Side-chain replacements in a minibinder against the bacterial regulatory protein GemA

Target, GemA: MTTNDSPEQRRRDLAMIHLAKKELNLDDDMYRDILQQCCQAESAAELDAPNRRKLLAFFRGRGWGRRDHTQKRPKNINLPDRSRLLRKIGALLAEARRPWSYADTLAKRMYKVDSLTFCKPEHLNGIIAALVKDAQRHGRRTA

Starting binder, 69 residues: SEEDFDDMSPRDQLLAYIDVYHEQSGIEIEDEEDVEYFLMRLAQLLSDDIREYLREHFEEFKAVARRFL

In silico complex, binder last:
């Protein structure tokens, strides 16, 4: 037996569970069904360490945390203006709960470039404008 | 329920999120712009309350995440 049930480990486990729920886009009904089915529980706070591990294993089986390679910021566009524009794009994607690939798709559709990596600053401004318009249509924060 | 993660202060929640997200995400942090990118990626996964707290204290949490450089 290890120190798997320390208050610190509990906090880390719960943080992971919250991130996994959000990353898998689980609504509350699906999440509650999973908690009940997996662990006979109504909230993650009720779970002991073995059940927190069981739930995390279930999420990993659904694809959470699966990556083919290390994740890097788009870096071959590291001019200062580009970095500012990329931060704005990232913020808009975060509010919309969309992956970076969504913006890559916009770059392909709007400007016929393969990814954000190859976008000029004017392309990035156009993508920002599209994301702002989309956020406004759905009542999301743009500031 | 009592003493669950959601009842922790926003600061304590963010400290936990930063630590576990760095471990789980595989995002490489090589410079200050990567620190900002990392926090922006994490922000996508936060509740509105915690995301707002991160925005209000962004310089503080950049300093926290710099430990990954």
């Amino acid at each position: 037996m290890t120190t798997n049930d320390s208050p610190e480990q509990r906090r880390r486990d719960l943080a992971m569970i919250h991130l996994a729920k959000k990353e898998l886009n689980l609504d509350d009904d699906m999440y509650r069904d999973i908690l009940q089915q997996c662990c006979q529980a109504e909230s993650a706070a009720e779970l002991d360490a073995p059940n927190r591990r069981k739930l995390l294993a279930f999420f990993r089986g659904r694809g959470w945390g699966r990556r083919d390679h290390t994740q890097k910021r788009p870096k071959n566009i590291n001019l200062p203006d580009r970095s500012r524009l990329l931060r704005k794009i990232g913020a808009l994607l975060a509010e919309a709960r969309r992956p970076w690939s969504y913006a890559d798709t916009l770059a392909k559709r709007m400007y016929k470039v393969d990814s954000l990596t190859f976008c000029k600053p004017e392309h990035l401004n156009g993508i920002i404008a599209a994301l702002v318009k989309d956020a406004q249509r759905h009542g999301r924060r743009t500031a | 329920s009592e003493e669950d993660f959601d009842d922790m202060s926003p600061r304590d929640q963010l400290l936990a999120y930063i630590d576990v997200y760095h471990e789980q995400s595989g995002i490489e942090i090589e410079d200050e712009e990567d620190v900002e990118y990392f926090l922006m990626r994490l922000a996508q996964l936060l509740s509105d309350d915690i995301r707002e707290y991160l925005r209000e204290h962004f310089e503080e949490f950049k300093a926290v995440a710099r430990r990954f450089l």

The site combines a target helix, where charged R11, R12, K22 and E23 flank A15, M16, H18 and L19, with a target loop running from W64 to P74. The binder's first helix lies against the target helix, while the following loop and part of its second helix meet the target loop. All structures and binding effects described here come from prediction, and none from measurement. Each trial modifies the best design so far, called the parent, which is retained unless the variant outranks it.

Trial 1 makes the replacements D19W, V20Q and E30Q. In the parent, D19 and E30 form salt bridges with target R12 and K72, respectively, and V20 rests against target R12, A15 and M16. The variant scores far below the parent. It cannot be placed reliably on the target, so its contacts are unknown. A polar glutamine may suit the nonpolar patch poorly, but its effect is not isolated.

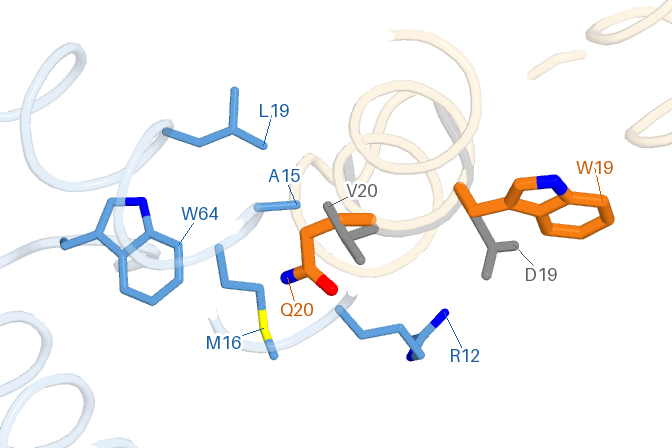
V20Q and D19W, overlaid on the parent's pose, with old side chains gray, new ones orange, and target R12, A15, M16, L19 and W64 blue. The close-ups each come from a single predicted structure, whose polar contacts are dashed; the text goes by what most predictions agree on, which may be fewer bonds.

Trial 2 combines L42F, E52Y and R55S. Binder L42 grazes target L19, and the other two have no lasting target contact. Predicted binding is much weaker. None of the new residues holds onto the target, but the binder shifts, losing contacts with target R10, M16 and L19. An indirect effect seems likely, perhaps from fitting a larger ring at position 42.

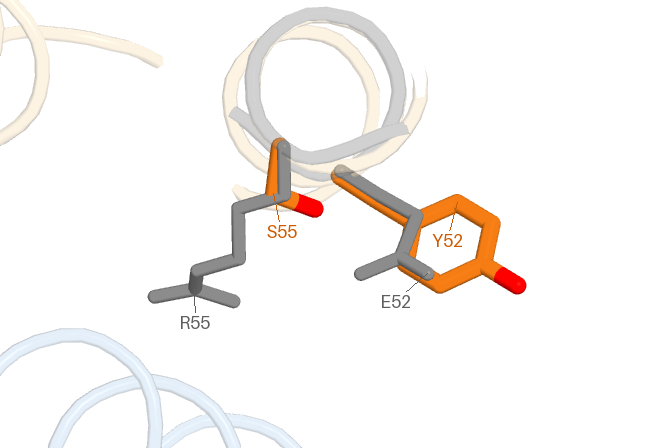
R55S and E52Y, with the parent overlaid on the new pose and no target residue near enough to draw.

Trial 3 introduces Q24T and Y37W. Binder Q24 lies against target M16 and W64, and Y37 against target R73 and P74. This design comes out ahead in the prediction and becomes the parent. T24 keeps the contact with target W64, while W37 spans target K72, R73 and P74. The broader indole ring plausibly covers more of the loop, although either replacement could supply the gain.

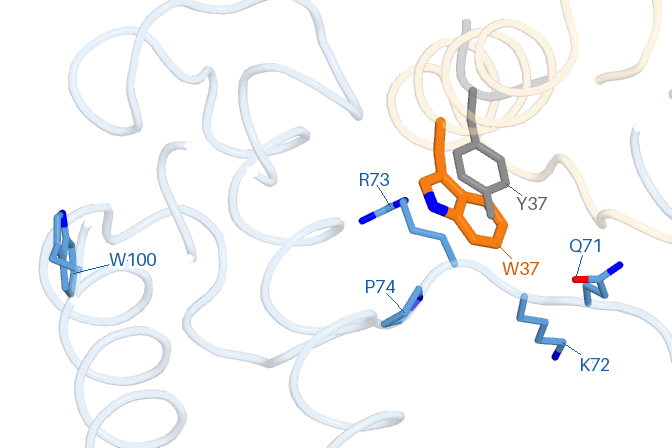
Y37W with target Q71, K72, R73, P74 and W100.

Trial 4 tests S47P, R51Q and E52T, all at positions without a stable target contact. Predicted affinity is essentially unchanged. In a shifted pose, P47 meets target H18 and Q51 hydrogen-bonds to target W100. Other contacts appear, while binder F5 leaves target H18. Additional contacts evidently need not improve a design.

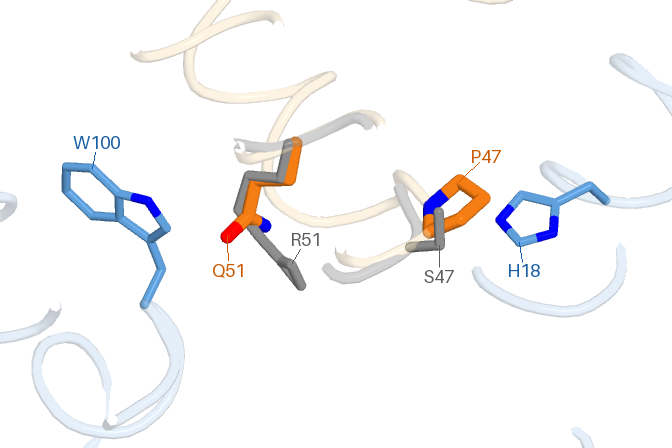
R51Q and S47P with target H18 and W100, the parent overlaid on the new pose.

Trial 5 pairs M40E with R51Q, and neither original residue consistently reaches the target. The variant ranks about level with the parent. The new side chains form no lasting contacts either, which may be why they are tolerated.

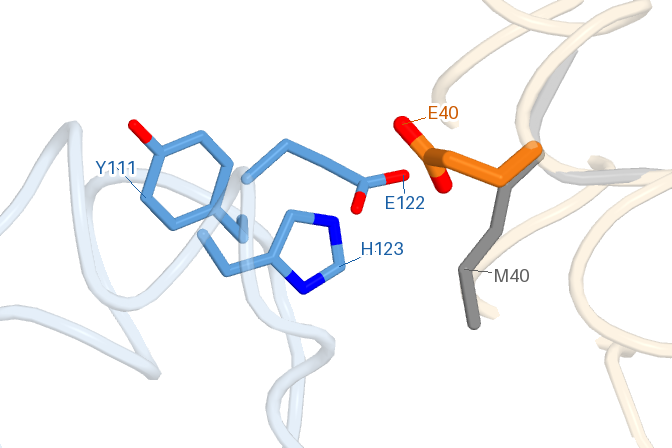
M40E with target Y111, E122 and H123.

Trial 6 makes E33K and R51Q. Binder E33 lies against target R73 and forms a salt bridge with it, whereas R51 has no regular partner. Predicted binding stays about the same. K33 still touches target R73 without the bridge, and binder A16 gains contact with target R11. Tolerance of a charge reversal suggests that this bridge is dispensable, perhaps because binder D31 and D34 pair with the same arginine.

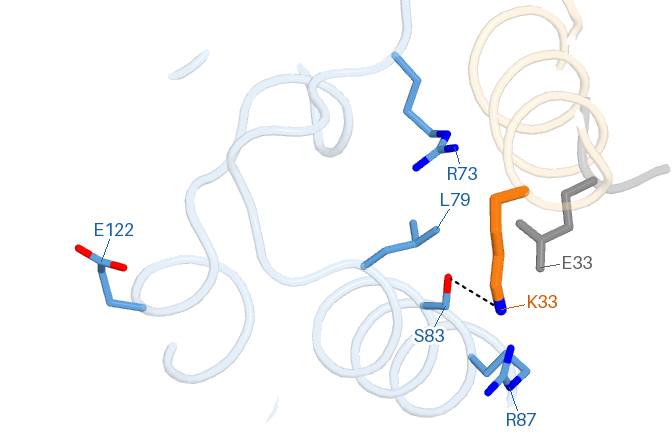
E33K with target R73, L79, S83, R87 and E122.

Trial 7 combines E3S, Y17I and S25Q. In the parent, E3 has no persistent contact, Y17 covers target A15, H18 and L19 and hydrogen-bonds to that histidine, and S25 makes a backbone hydrogen bond with target Q71. Predicted affinity falls sharply. I17 retains only packing against target H18 and L19, while Q25 adds hydrogen bonds to target E23, R67 and Q71. The binder moves, reaching target F118 but losing the bridge from its D19 to target R12. Removing the aromatic ring may unseat the first helix, though Q25 could also drive the movement.

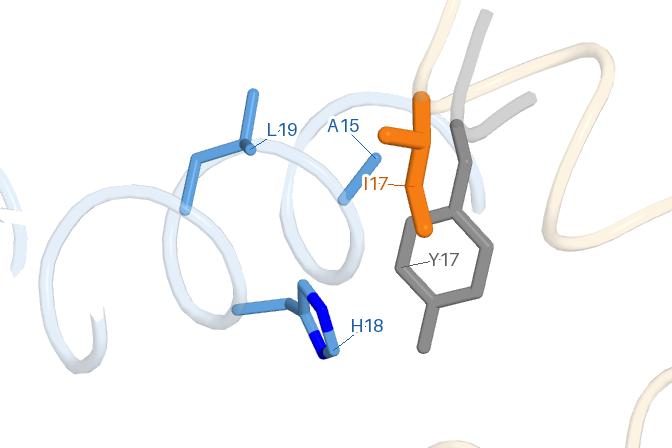
Y17I with target A15, H18 and L19.

Trial 8 introduces A16I, E28V and F58R. Binder A16 only brushes target A15, and F58 has no stable contact. Binder E28 hydrogen-bonds to target T70, pairs backbones with target Q71, and both touches and forms a salt bridge with target K72. The variant scores above the parent, and all three replacements carry forward. I16 now lies against target R11 and R12, although binder V20 loses target A15. V28 keeps the backbone bond and the packing against target K72, while R58 stays unengaged. Nonpolar contact with the long stems of these basic residues may explain the gain, but no single replacement can be credited.

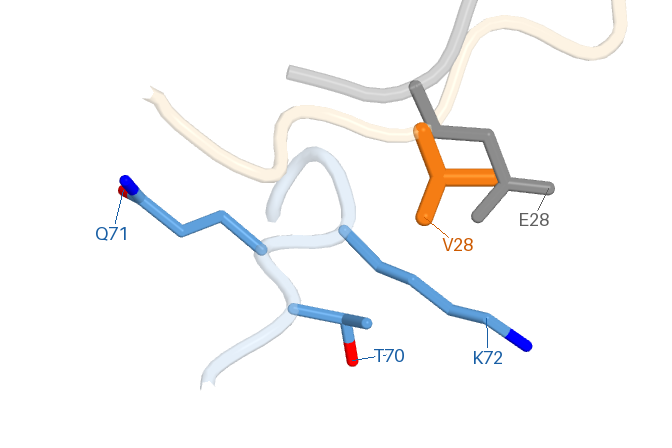
E28V with target T70, Q71 and K72.

Trial 9 tests M8E and E23L. Binder M8 touches target R11, and binder E23 forms a salt bridge with target R12. The prediction shows little change. E8 adds a bridge to target R11, while L23 only skims target R12. The gained and lost bridges may cancel, or both may matter little.

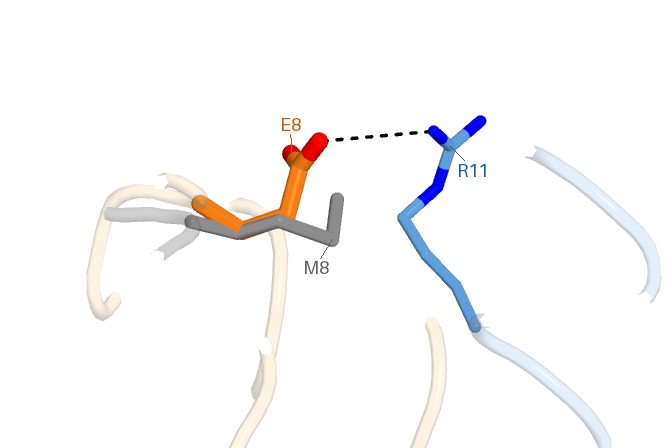
M8E with target R11, the parent overlaid on the new pose.

Trial 10 makes D19V, E33Q and L45Y. The two acids pair with target R12 and R73, respectively, and L45 sits against target L19, K22 and E23. Variant and parent score about alike. The pose shifts, with V19 scarcely reaching target R12, Q33 hydrogen-bonding to target R73 and touching target P80, and Y45 retaining target K22 and E23. Neither salt bridge appears essential, so losing the one at D19 probably does not explain trial 1 by itself.

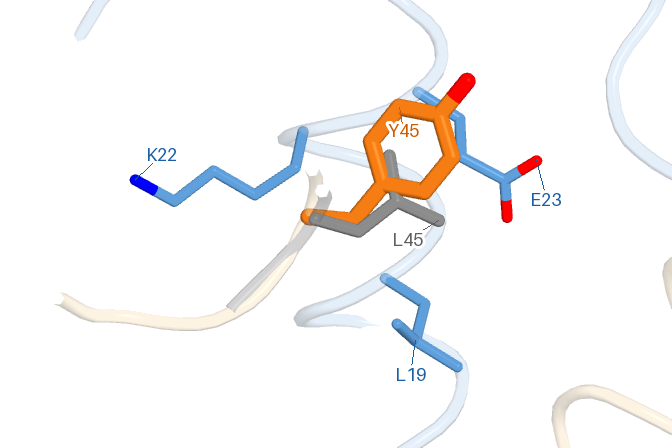
L45Y with target L19, K22 and E23, the parent overlaid on the new pose.

Trial 11 pairs F5I with L45P. Binder F5 covers target R11, L14, A15 and H18, and L45 meets target L19, K22 and E23. The variant ranks lower. I5 reaches only target A15, and P45 loses target E23. Reduced packing may contribute, as may distortion of the binder's second helix by proline, which cannot donate a backbone hydrogen bond.

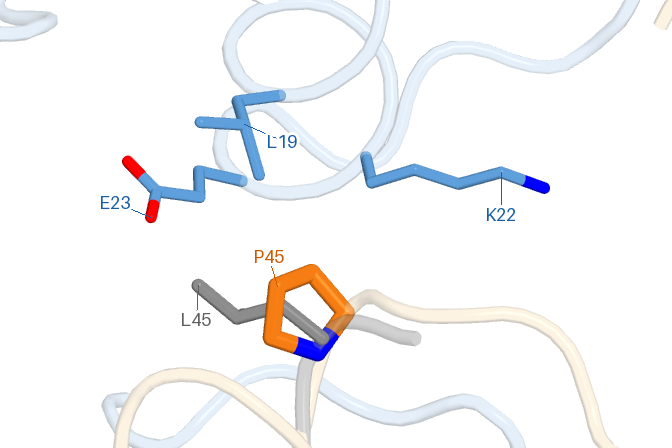
L45P with target L19, K22 and E23, the parent overlaid on the new pose.

Trial 12 introduces F5Y and D6L, altering the same phenylalanine and an aspartate that hydrogen-bonds to target H18. Predicted affinity holds roughly steady. Y5 merely grazes target L14, L6 has no lasting contact, and binder L45 gains a backbone hydrogen bond to target H18. That so much packing can go at position 5 points toward proline as the larger problem in trial 11, though the new bond may compensate here.

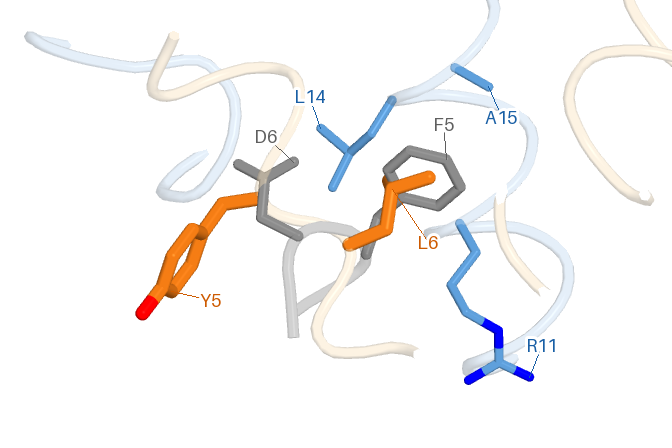
F5Y and D6L with target R11, L14 and A15, the parent overlaid on the new pose.

Trial 13 combines V20I, V28F and W37L. In the parent, V20 touches target R12 and M16, V28 pairs backbones with target Q71 and touches target K72, and W37 covers target Q71 through P74. The design comes out far behind in the prediction. I20 adds target L19 and F28 meets target H69 and K72, but L37 loses hold of the target. The pose shifts, and binder residues 25 to 28 lose their contacts with target Q71. The smaller residue at 37, the bulkier one at 28, or both probably disrupt the fit to the loop.

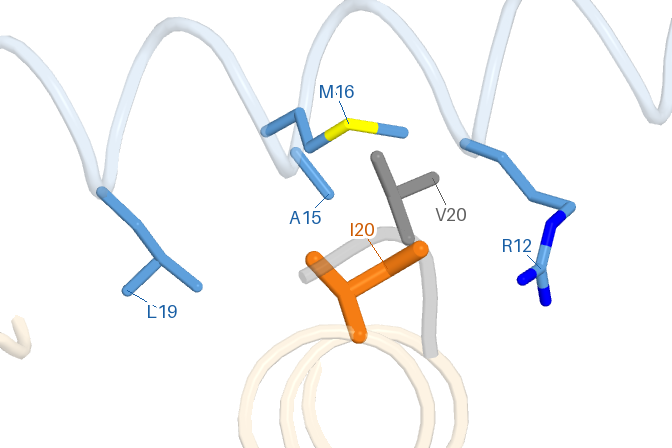
V20I with target R12, A15, M16 and L19.

Trial 14 tests E36S and L45I. Binder E36 has marginal contact with target R87, and L45 lies against target L19, K22 and E23. The ranking hardly moves. S36 has no regular partner, while I45 preserves the leucine's contacts, suggesting that either aliphatic shape serves here.

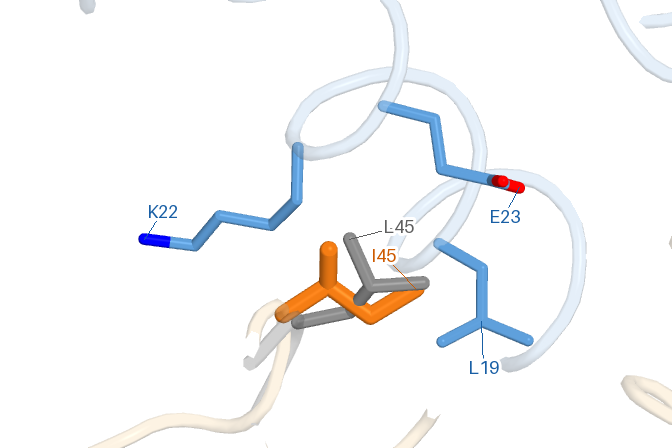
L45I with target L19, K22 and E23, the parent overlaid on the new pose.

Trial 15 makes E23R and L42V. Binder E23 bridges to target R12, and L42 lightly touches target L19. Predicted binding is weaker. Neither new residue keeps a target contact, although binder V20 gains target L19. Since the bridge is lost without net cost in trial 9, likelier causes are repulsion between the two arginines or altered packing around position 42, also changed in trial 2.

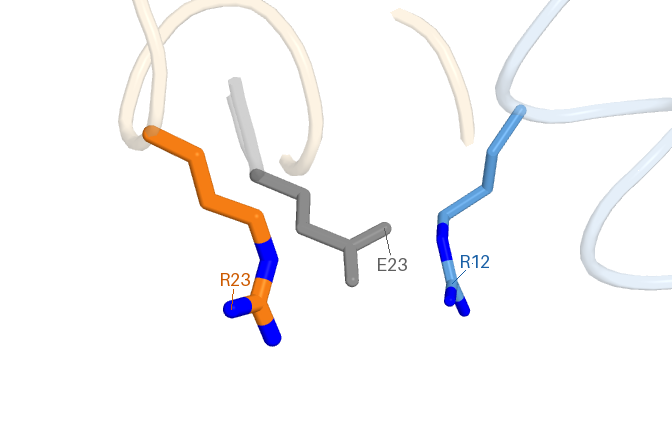
E23R with target R12.

Trial 16 pairs Y17R with V28Q. Binder Y17 covers target A15, H18 and L19, while V28 bonds to the backbone of target Q71 and touches target K72. This variant ranks far lower. R17 only brushes the tyrosine's former partners, and Q28 keeps just target K72. The binder shifts toward target A94 and W100, and its residues 26 and 28 lose their backbone bonds to target Q71. As in trial 7, loss of the ring at 17 accompanies displacement, which suggests an anchoring role without isolating it.

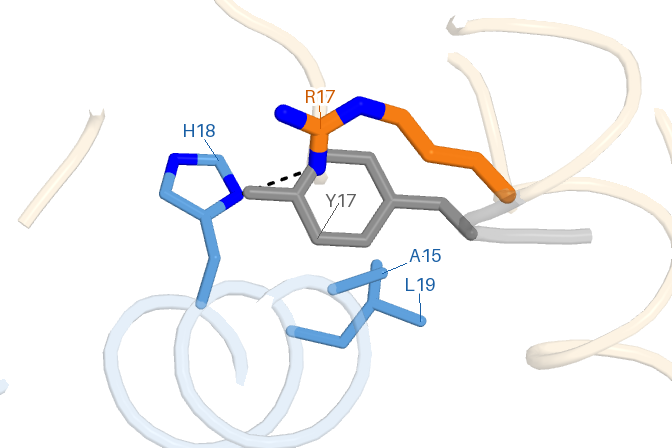
Y17R with target A15, H18 and L19.

Trial 17 introduces I16V and I27V. Binder I16 rests against target R11 and R12, and I27 against target Q71. Predicted affinity is about equal to the parent's. V16 keeps target R12, while V27 only just reaches target Q71. Both positions seem able to spare a carbon.

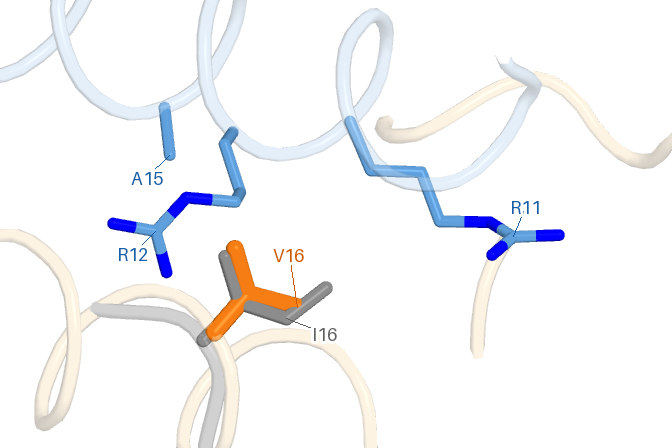
I16V with target R11, R12 and A15.

Trial 18 combines E23N, E33A and D34Y. Binder E23 forms a salt bridge with target R12, and E33 and D34 do so with target R73. Predicted affinity drops steeply. N23 grazes target R12, A33 is unengaged, and Y34 lies against target R73 with no charge to pair. Binder T24 also loses target W64, and S25 and G26 lose their backbone bonds to target Q71. Because other variants tolerate losing the acid at 23 or 33, D34Y or the combined loss of charge is the more probable cause.

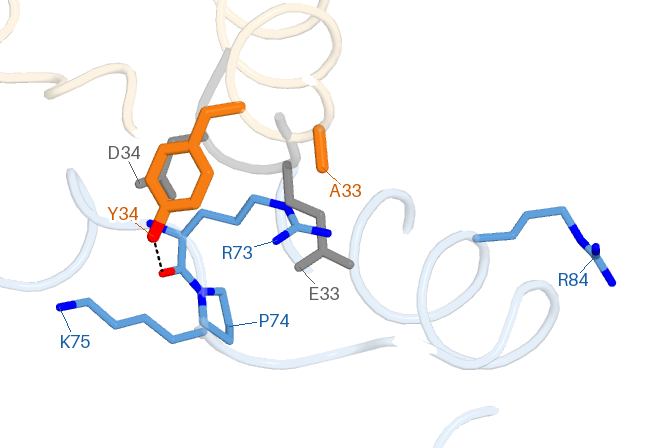
D34Y and E33A with target R73, P74, K75 and R84.

The best design overall is that of trial 8, which carries A16I, Q24T, E28V, Y37W and F58R. It ranks far higher than the starting binder, and its interface is predicted with confidence.

Final binder: SEEDFDDMSPRDQLLIYIDVYHETSGIVIEDEEDVEWFLMRLAQLLSDDIREYLREHREEFKAVARRFL

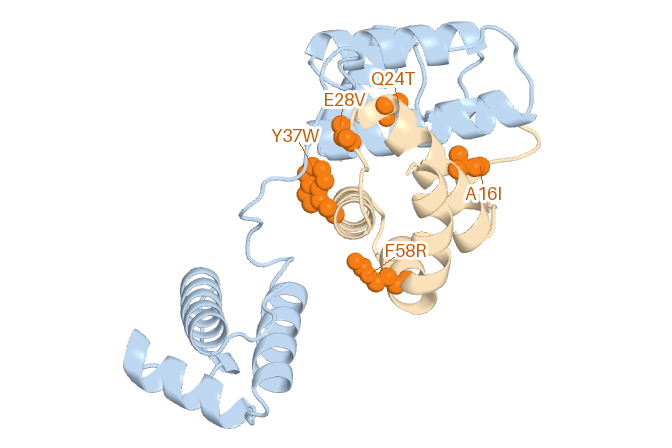
The whole final complex, with the target pale blue, the binder pale orange, and side chains that differ from the start as orange spheres.

The predictions favor a binder that holds the target helix and loop together, although individual preferences are inferred from grouped replacements. Against the helix, they favor aromatic Y17 over target A15, H18 and L19, a branched nonpolar residue at 16 beside target R11 and R12, and compact V20 and T24 next to target M16. Binder position 45 accepts leucine, isoleucine or tyrosine. Against the loop, they favor broad W37, small V28, intact backbone hydrogen bonds from binder 25, 26 and 28 to target Q71, and acidic side chains around target R73, probably including D34. Individual salt bridges from binder 19, 23 and 33 appear expendable. The changes to avoid are loss of the rings at 17 or 37, glutamine at 20, large side chains at 28, proline at 45, positive charge at 23, replacement of L42, and removal of the acids at 23, 33 and 34 together.